A tyrosine stood out on the target's binding strand, its broad ring flanked in the sequence by a valine and a threonine. The target was LptC, the periplasmic protein of the lipopolysaccharide export ABC transporter from Ichthyobacterium seriolicida, and the binder was a 78-residue miniprotein. All structures and outcomes here are predictions from a structural model, plausible but never checked by experiment.

Target sequence: MSCENNIEEIDKIIDISEMRTNYAKSLNLVYTDSGRVKVRFKTPEVIAFDKKEEPYREFPKGIEVSVFNDEVEGAANFIKSNYAKEYTTKGFLELKSNVIIINSKGDTIYTEELFWDRVTKKIYSEDLVKISSKNETLIGKNGFEAPDDMSTYNLKGISGDINME

Starting binder: MKYSEAKKIAEETAKELGLEPADRPPMPPPTDKKTAATFDYVNKDTGQRMQVELYEVGEEGDEPLYAIVTMEYKYEYR

Here is the predicted structure of the unmutated complex.
């Protein structure tokens, strides 16, 4: 049961799914292992630009990603944006417009722009970010940086309580 | 899961969605990916499609075990 529901499950769906077309609508991807759903990826629209020097996929109407584990009913992690762009060879993801990330502990990140570097396993933003937890809300007026598991975070231009409880 | 279980899930899901096996021949491009099998389904009236890809993730005894990726979508833009 260890580790099957971490952020690496998103990499499996991104890395192992093959698109056989440049364009798709109402895409719903489900990764299932051992008879259990691990990841669901949904987008209203995806456009692939495979012949570029730097190949990428664009999601003009955003994405929703749900990550599941065996210990919690429903999604353990959730990622949503109204726009996304993925540079497939670089392992780099750009999320824009109403970006929401909820981790398995219920902490919510809200921002308008967020970058996810899957090689360095970090997420970051230079835009205003709000992080809500059970007991507090923190604002980084100049952004933040964190590991992609959101175990810690470094806020820039801090407002609110620095003790992240 | 075993290959037969994955295939059965794909067939049952396609039936529930009103999809028939696709008559499409294409092999994916050579990509070094470890795709073991692909099942493709379509509803010719609506254009809805489903593709199921199997990936070997382990074994039980001498029999390979698979994870699957199910992709449902509409329309191909060309």
């Amino acid at each position: 049961m260890s580790c099957e529901n971490n952020i690496e499950e998103i990499d499996k769906i991104i890395d192992i799914s093959e698109m056989r077309t440049n364009y798709a609508k109402s895409l719903n991807l489900v990764y299932t292992d051992s008879g259990r759903v691990k990841v669901r990826f949904k987008t209203p629209e995806v456009i692939a630009f495979d012949k570029k020097e730097e190949p990428y996929r664009e999601f003009p109407k955003g994405i929703e990603v749900s990550v599941f584990n065996d210990e919690v009913e429903g999604a353990a992690n959730f990622i949503k944006s109204n726009y996304a762009k993925e540079y497939t060879t670089k392992g780099f993801l750009e999320l824009k417009s109403n970006v929401i990330i909820i981790n398995s502990k219920g902490d919510t990140i809200y921002t308008e722009e967020l970058f996810w570097d899957r090689v360095t396993k970090k997420i970051y933003s230079e835009d205003l970010v709000k992080i809500s937890s059970k007991n507090e809300t923190l604002i980084g007026k100049n952004g933040f940086e964190a590991p992609d598991d959101m175990s810690t975070y470094n806020l820039k231009g801090i407002s609110g309580d620095i003790n992240m409880e | 899961m075993k290959y037969s279980e994955a295939k059965k899930i794909a067939e049952e899901t396609a039936k529930e969605l009103g999809l028939e096996p696709a008559d499409r021949p294409p092999m994916p491009p050579p990509t070094d990916k470890k795709t073991a099998a692909t099942f493709d389904y379509v509803n010719k009236d609506t254009g809805q499609r489903m593709q199921v890809e199997l990936y070997e993730v382990g074994e039980e005894g001498d029999e390979p075990l698979y994870a699957i990726v199910t992709m449902e979508y509409k329309y191909e833009y060309r």

That tyrosine was Y31. The binder's third strand lay alongside the target's, with binder residues I68, T70, E72 and K74 making backbone hydrogen bonds to target residues T32, V30, N28 and K25, respectively. Between them, A67 rested against the target's Y31 and D33, V69 against I16, M71 against L27 and L29, and Y73 against A24 and L27. Each variant was built on the baseline, the best design up to that point.

## Variant 1: I68K

Following I68K, the complex was predicted to be far less stable. The binder's I68 had hydrogen-bonded to the target's T32 through the backbone and also leaned against it. With lysine, the model could not place the binder reliably. Isoleucine is hydrophobic and β-branched, which suits a strand, so replacing it may have unsettled the pairing. The baseline was kept.

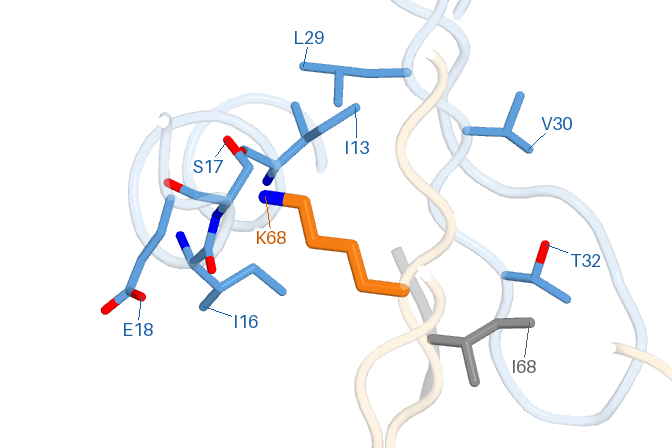
I68K laid onto the earlier pose near target V30 and T32, with the old side chain gray, the new one orange and target residues blue. Only one of the repeated predictions is pictured each time, with dashes for its possible hydrogen bonds; a bond that most other predictions lack is treated as absent in the text.

## Variant 2: M1H

M1H was flagged as a possible loss of affinity. The binder's first residue had only grazed the target's T32, S34 and G35. Histidine settled against G35 and hydrogen-bonded to its backbone, while the binder shifted position. The new bond did not explain the loss, though the shift may have cost something elsewhere. The mutation was dropped.

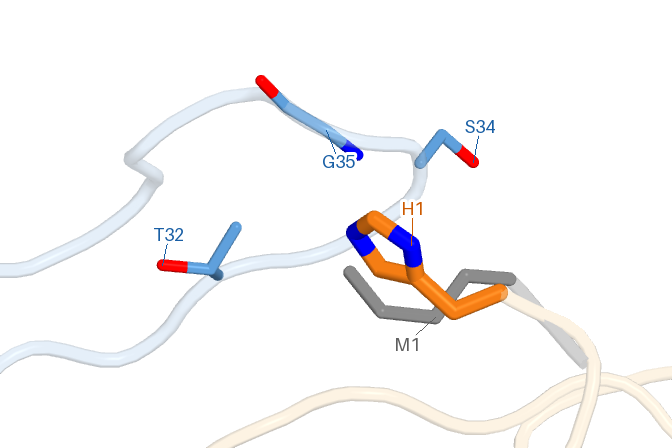
M1H near target T32, S34 and G35, with the old binder laid onto the new pose.

## Variant 3: R24L/A67P

Following R24L/A67P, the target was expected to be bound far worse than by the baseline. The binder's loop residue R24 had brushed the target's R20, whereas leucine found no lasting partner. P67 kept alanine's contact with Y31 but lost D33, and the binder moved. Proline lacks a backbone NH and often disrupts strands, but the two effects could not be separated. Neither mutation was kept.

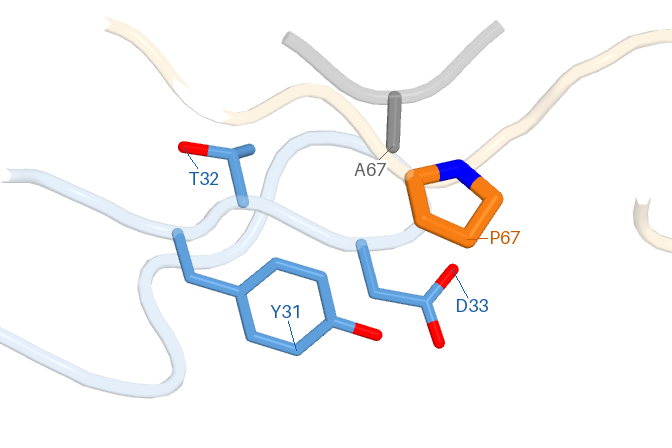
A67P beside target Y31, T32 and D33.

## Variant 4: P30F/V69L

Against the target, P30F/V69L was predicted to perform better than the baseline. The binder's P30, in a loop, had made no consistent contact, but phenylalanine reached the target's L27, L29 and R57. As the binder repositioned, residue 69 exchanged I16 for L29 and Y31. The larger hydrophobic side chains plausibly covered the nonpolar patch around L29 more fully, although neither could be credited alone. This became the baseline.

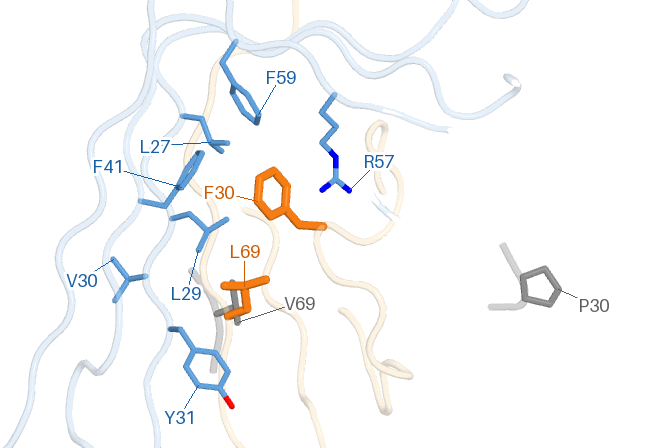
P30F and V69L among target L27, L29, Y31, F41, R57 and F59.

## Variant 5: I68R

With I68R, computed binding went down sharply. In the new baseline, the binder's I68 still paired with the backbone of the target's T32, but arginine left the model without a trustworthy placement. Like lysine, it put a long, charged side chain where a compact hydrophobic one had been. It was discarded.

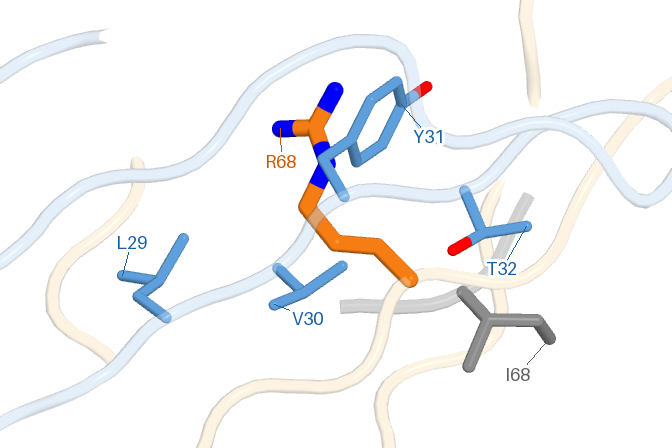
I68R laid onto the earlier pose beside target L29, V30, Y31 and T32.

## Variant 6: Y73A

Following Y73A, the modelled complex was about equally stable. The binder's tyrosine had lain against the target's A24 and L27, and alanine retained only L27. Elsewhere, the binder's P28 gained a contact with A48. Either the ring contributed little or the new contact offset its removal. The baseline kept Y73.

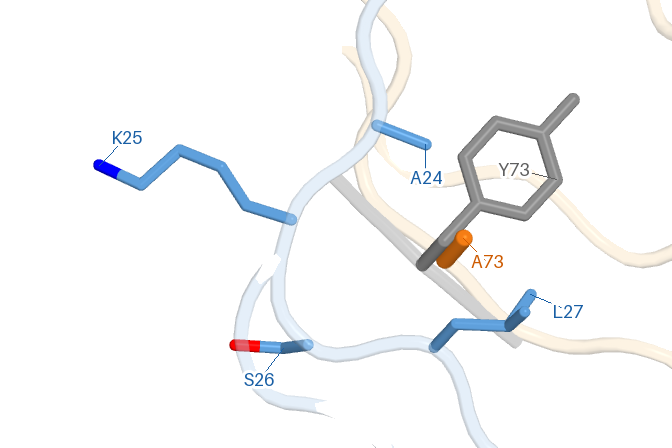
Y73A near target A24, K25, S26 and L27.

## Variant 7: F30Q/A67L

F30Q/A67L was flagged for a possible large loss of affinity. Glutamine held on to the target's L29 but gave up the contacts phenylalanine had made with L27 and R57. L67 touched D33 but no longer Y31, and the binder sat differently. A polar amide on a hydrophobic patch and extra bulk at position 67 were both plausible causes. Neither mutation was carried forward.

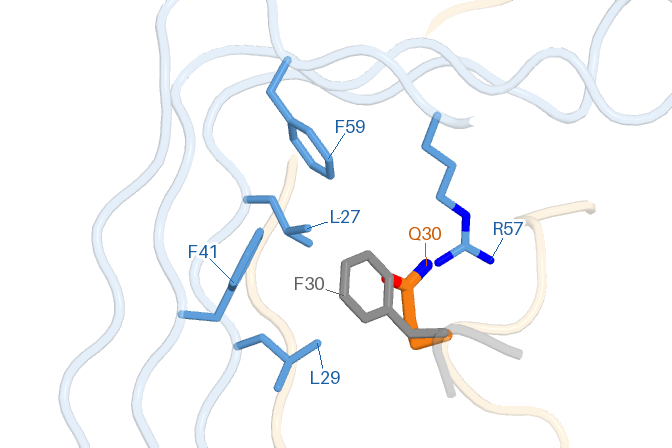
F30Q among target L27, L29, F41, R57 and F59.

## Variant 8: E72T

Following E72T, the target was predicted to be bound better than by the baseline. Threonine made the same backbone hydrogen bond to the target's N28 that glutamate had, and the binder's M27 gained a contact with A24. With the local contact unchanged, the benefit may have been indirect: β-branched threonine favors strands and could have steadied the pairing. This became the baseline.

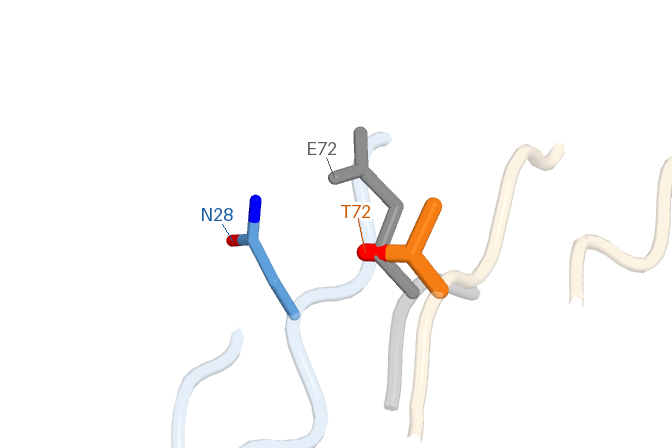
E72T opposite target N28.

## Variant 9: T31M

Against the target, T31M performed on par with the baseline in the model. The binder's T31 had no regular partner, whereas methionine reached the target's Y31. However, the binder's M27 lost A24, and backbone hydrogen bonding to the target's R57 passed from P28 and P29 to F30. The loop appeared to have traded contacts for no net benefit, and T31 stayed.

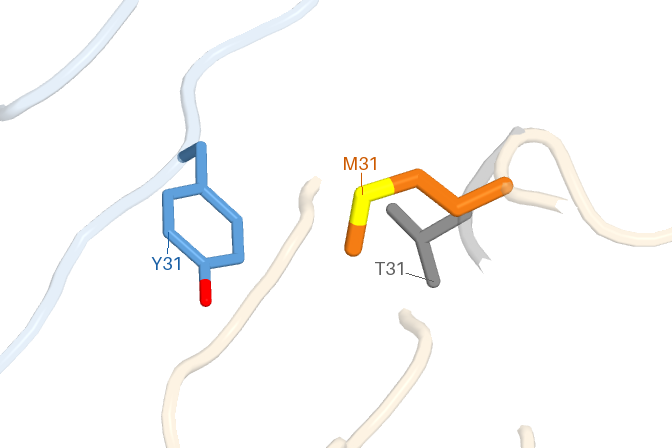
The binder's T31M beside the target's Y31.

## Variant 10: I68R

When I68R was made on the baseline containing E72T, predicted binding again fell steeply. Isoleucine had maintained the backbone pairing with the target's T32, while arginine gave no dependable arrangement of the chains. Threonine further along the strand evidently did not compensate, and the baseline stood.

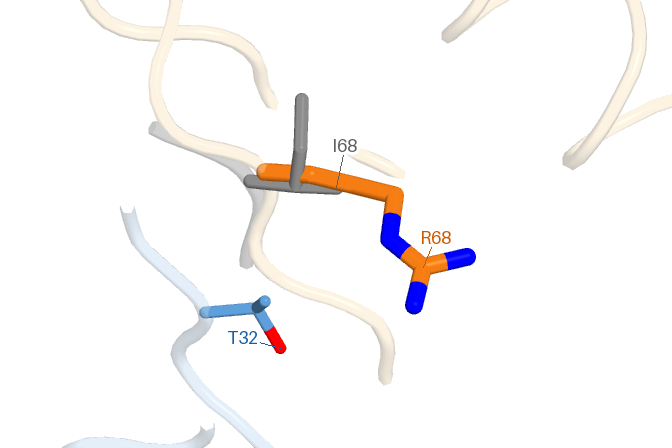
I68R laid onto the earlier pose opposite target T32.

## Variant 11: E76L

Following E76L, the computed complex was less stable. The binder's E76 had hydrogen-bonded to the target's Y23 through the backbone, nestled against Y23 and K25, and formed a salt bridge with K25. Leucine preserved everything except the salt bridge, which suggested that the charge pairing mattered. Glutamate was retained.

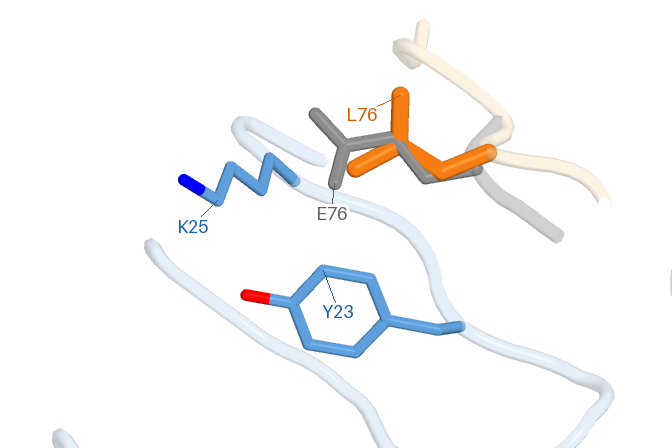
E76L beside target Y23 and K25.

## Variant 12: P26D/I68R

P26D/I68R was flagged for a possible steep drop in affinity. The binder's P26 had no persistent contact with the target, and I68 had paired with T32. With both changed, the binder's position became too uncertain to interpret. I68R had done this alone, so little could be learned about P26D. Both were dropped.

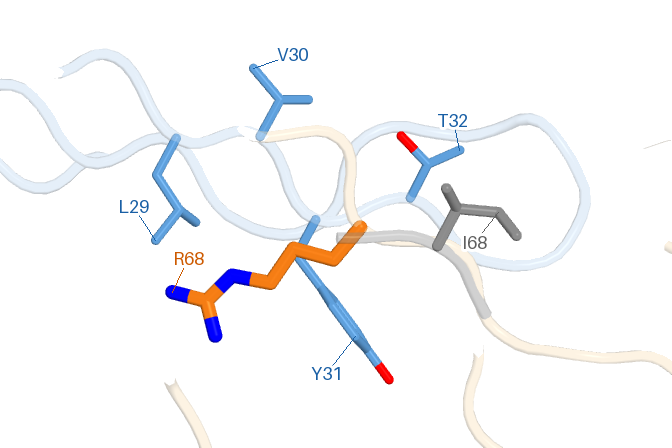
I68R laid onto the earlier pose near target L29, V30, Y31 and T32.

## Variant 13: A67V/Y75N

Following A67V/Y75N, the target was expected to be bound much more weakly than by the baseline. Valine kept alanine's contacts with the target's Y31 and D33. The binder's Y75 had rested on N22, but asparagine merely skimmed Y23, and M27 lost A24. Removing the ring may have loosened that end of the interface, though strain from valine could not be excluded. The baseline was unchanged.

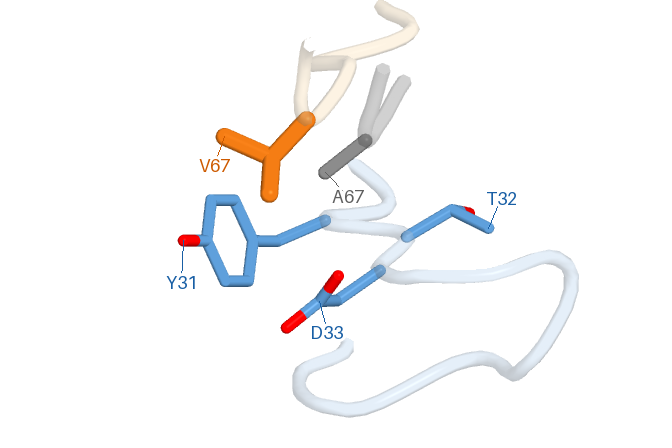
A67V beside target Y31, T32 and D33.

## Variant 14: I68N

Against the target, I68N was predicted to perform far worse than the baseline. The binder's I68 had paired with the target's T32, but asparagine yielded no credible placement. Because asparagine is short and neutral, length or positive charge could not account for every result here. The shared loss of a hydrophobic, strand-favoring side chain was a likelier cause. Isoleucine stayed.

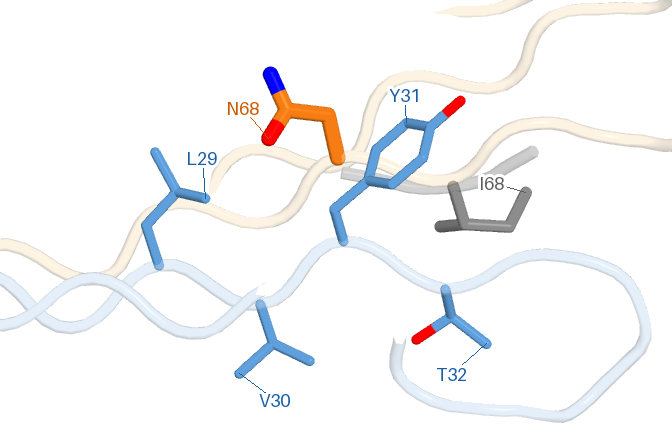
I68N laid onto the earlier pose beside target L29, V30, Y31 and T32.

## Variant 15: A67M

With A67M, modelled binding went down markedly. The binder's alanine had fitted against the target's Y31 and D33, whereas methionine made only glancing contact with T32 and D33. This lone mutation suggested there was little room at position 67, consistent with the earlier variants carrying proline, leucine or valine there. It was not kept.

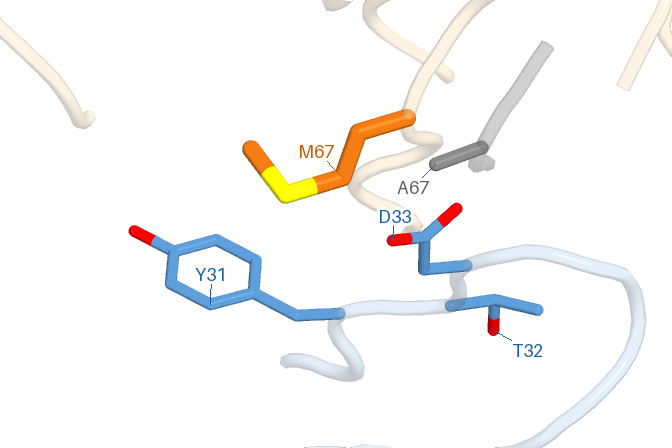
A67M near target Y31, T32 and D33.

## What the target wanted

The best design carried P30F/V69L/E72T. It was predicted to bind far better than the starting design, and its interface was modelled with confidence.

Final binder: MKYSEAKKIAEETAKELGLEPADRPPMPPFTDKKTAATFDYVNKDTGQRMQVELYEVGEEGDEPLYAILTMTYKYEYR

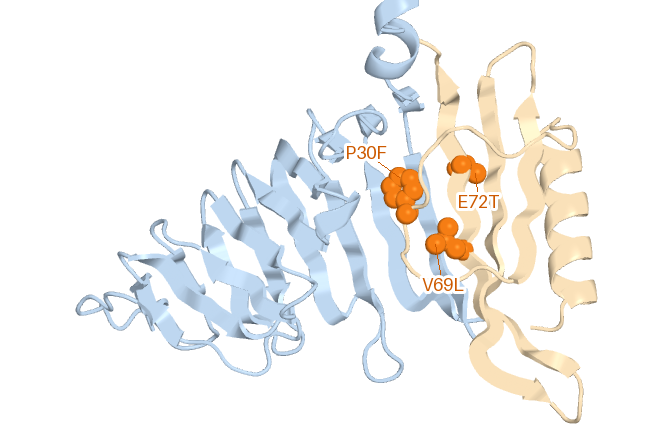
The final complex, with the target pale blue, the binder pale orange and side chains that differ from the start as orange spheres.

The predictions favored a binder strand paired along the target from Y23 to T32, through the backbones of binder residues 68, 70, 72, 74 and 76. Their side chains still mattered: position 68 favored hydrophobic, β-branched isoleucine, 72 preferred threonine to glutamate, and 76 favored a negative charge facing the target's K25.

They also favored hydrophobic cover over the target's L27, L29 and Y31, supplied by the binder's F30, L69 and M71, with the backbones of P28 and P29 hydrogen-bonding to the target's R57. Position 67 was best left as a small alanine against Y31 and D33. The ring at 73 appeared dispensable, while the case for the ring at 75 rested on a double mutation.

The predictions argued against charged or polar residues at 68, added bulk at 67 and loss of the salt bridge at 76. New contacts from positions 1 and 31 brought no predicted gain, so an added contact was worth judging by what happened to the rest of the interface.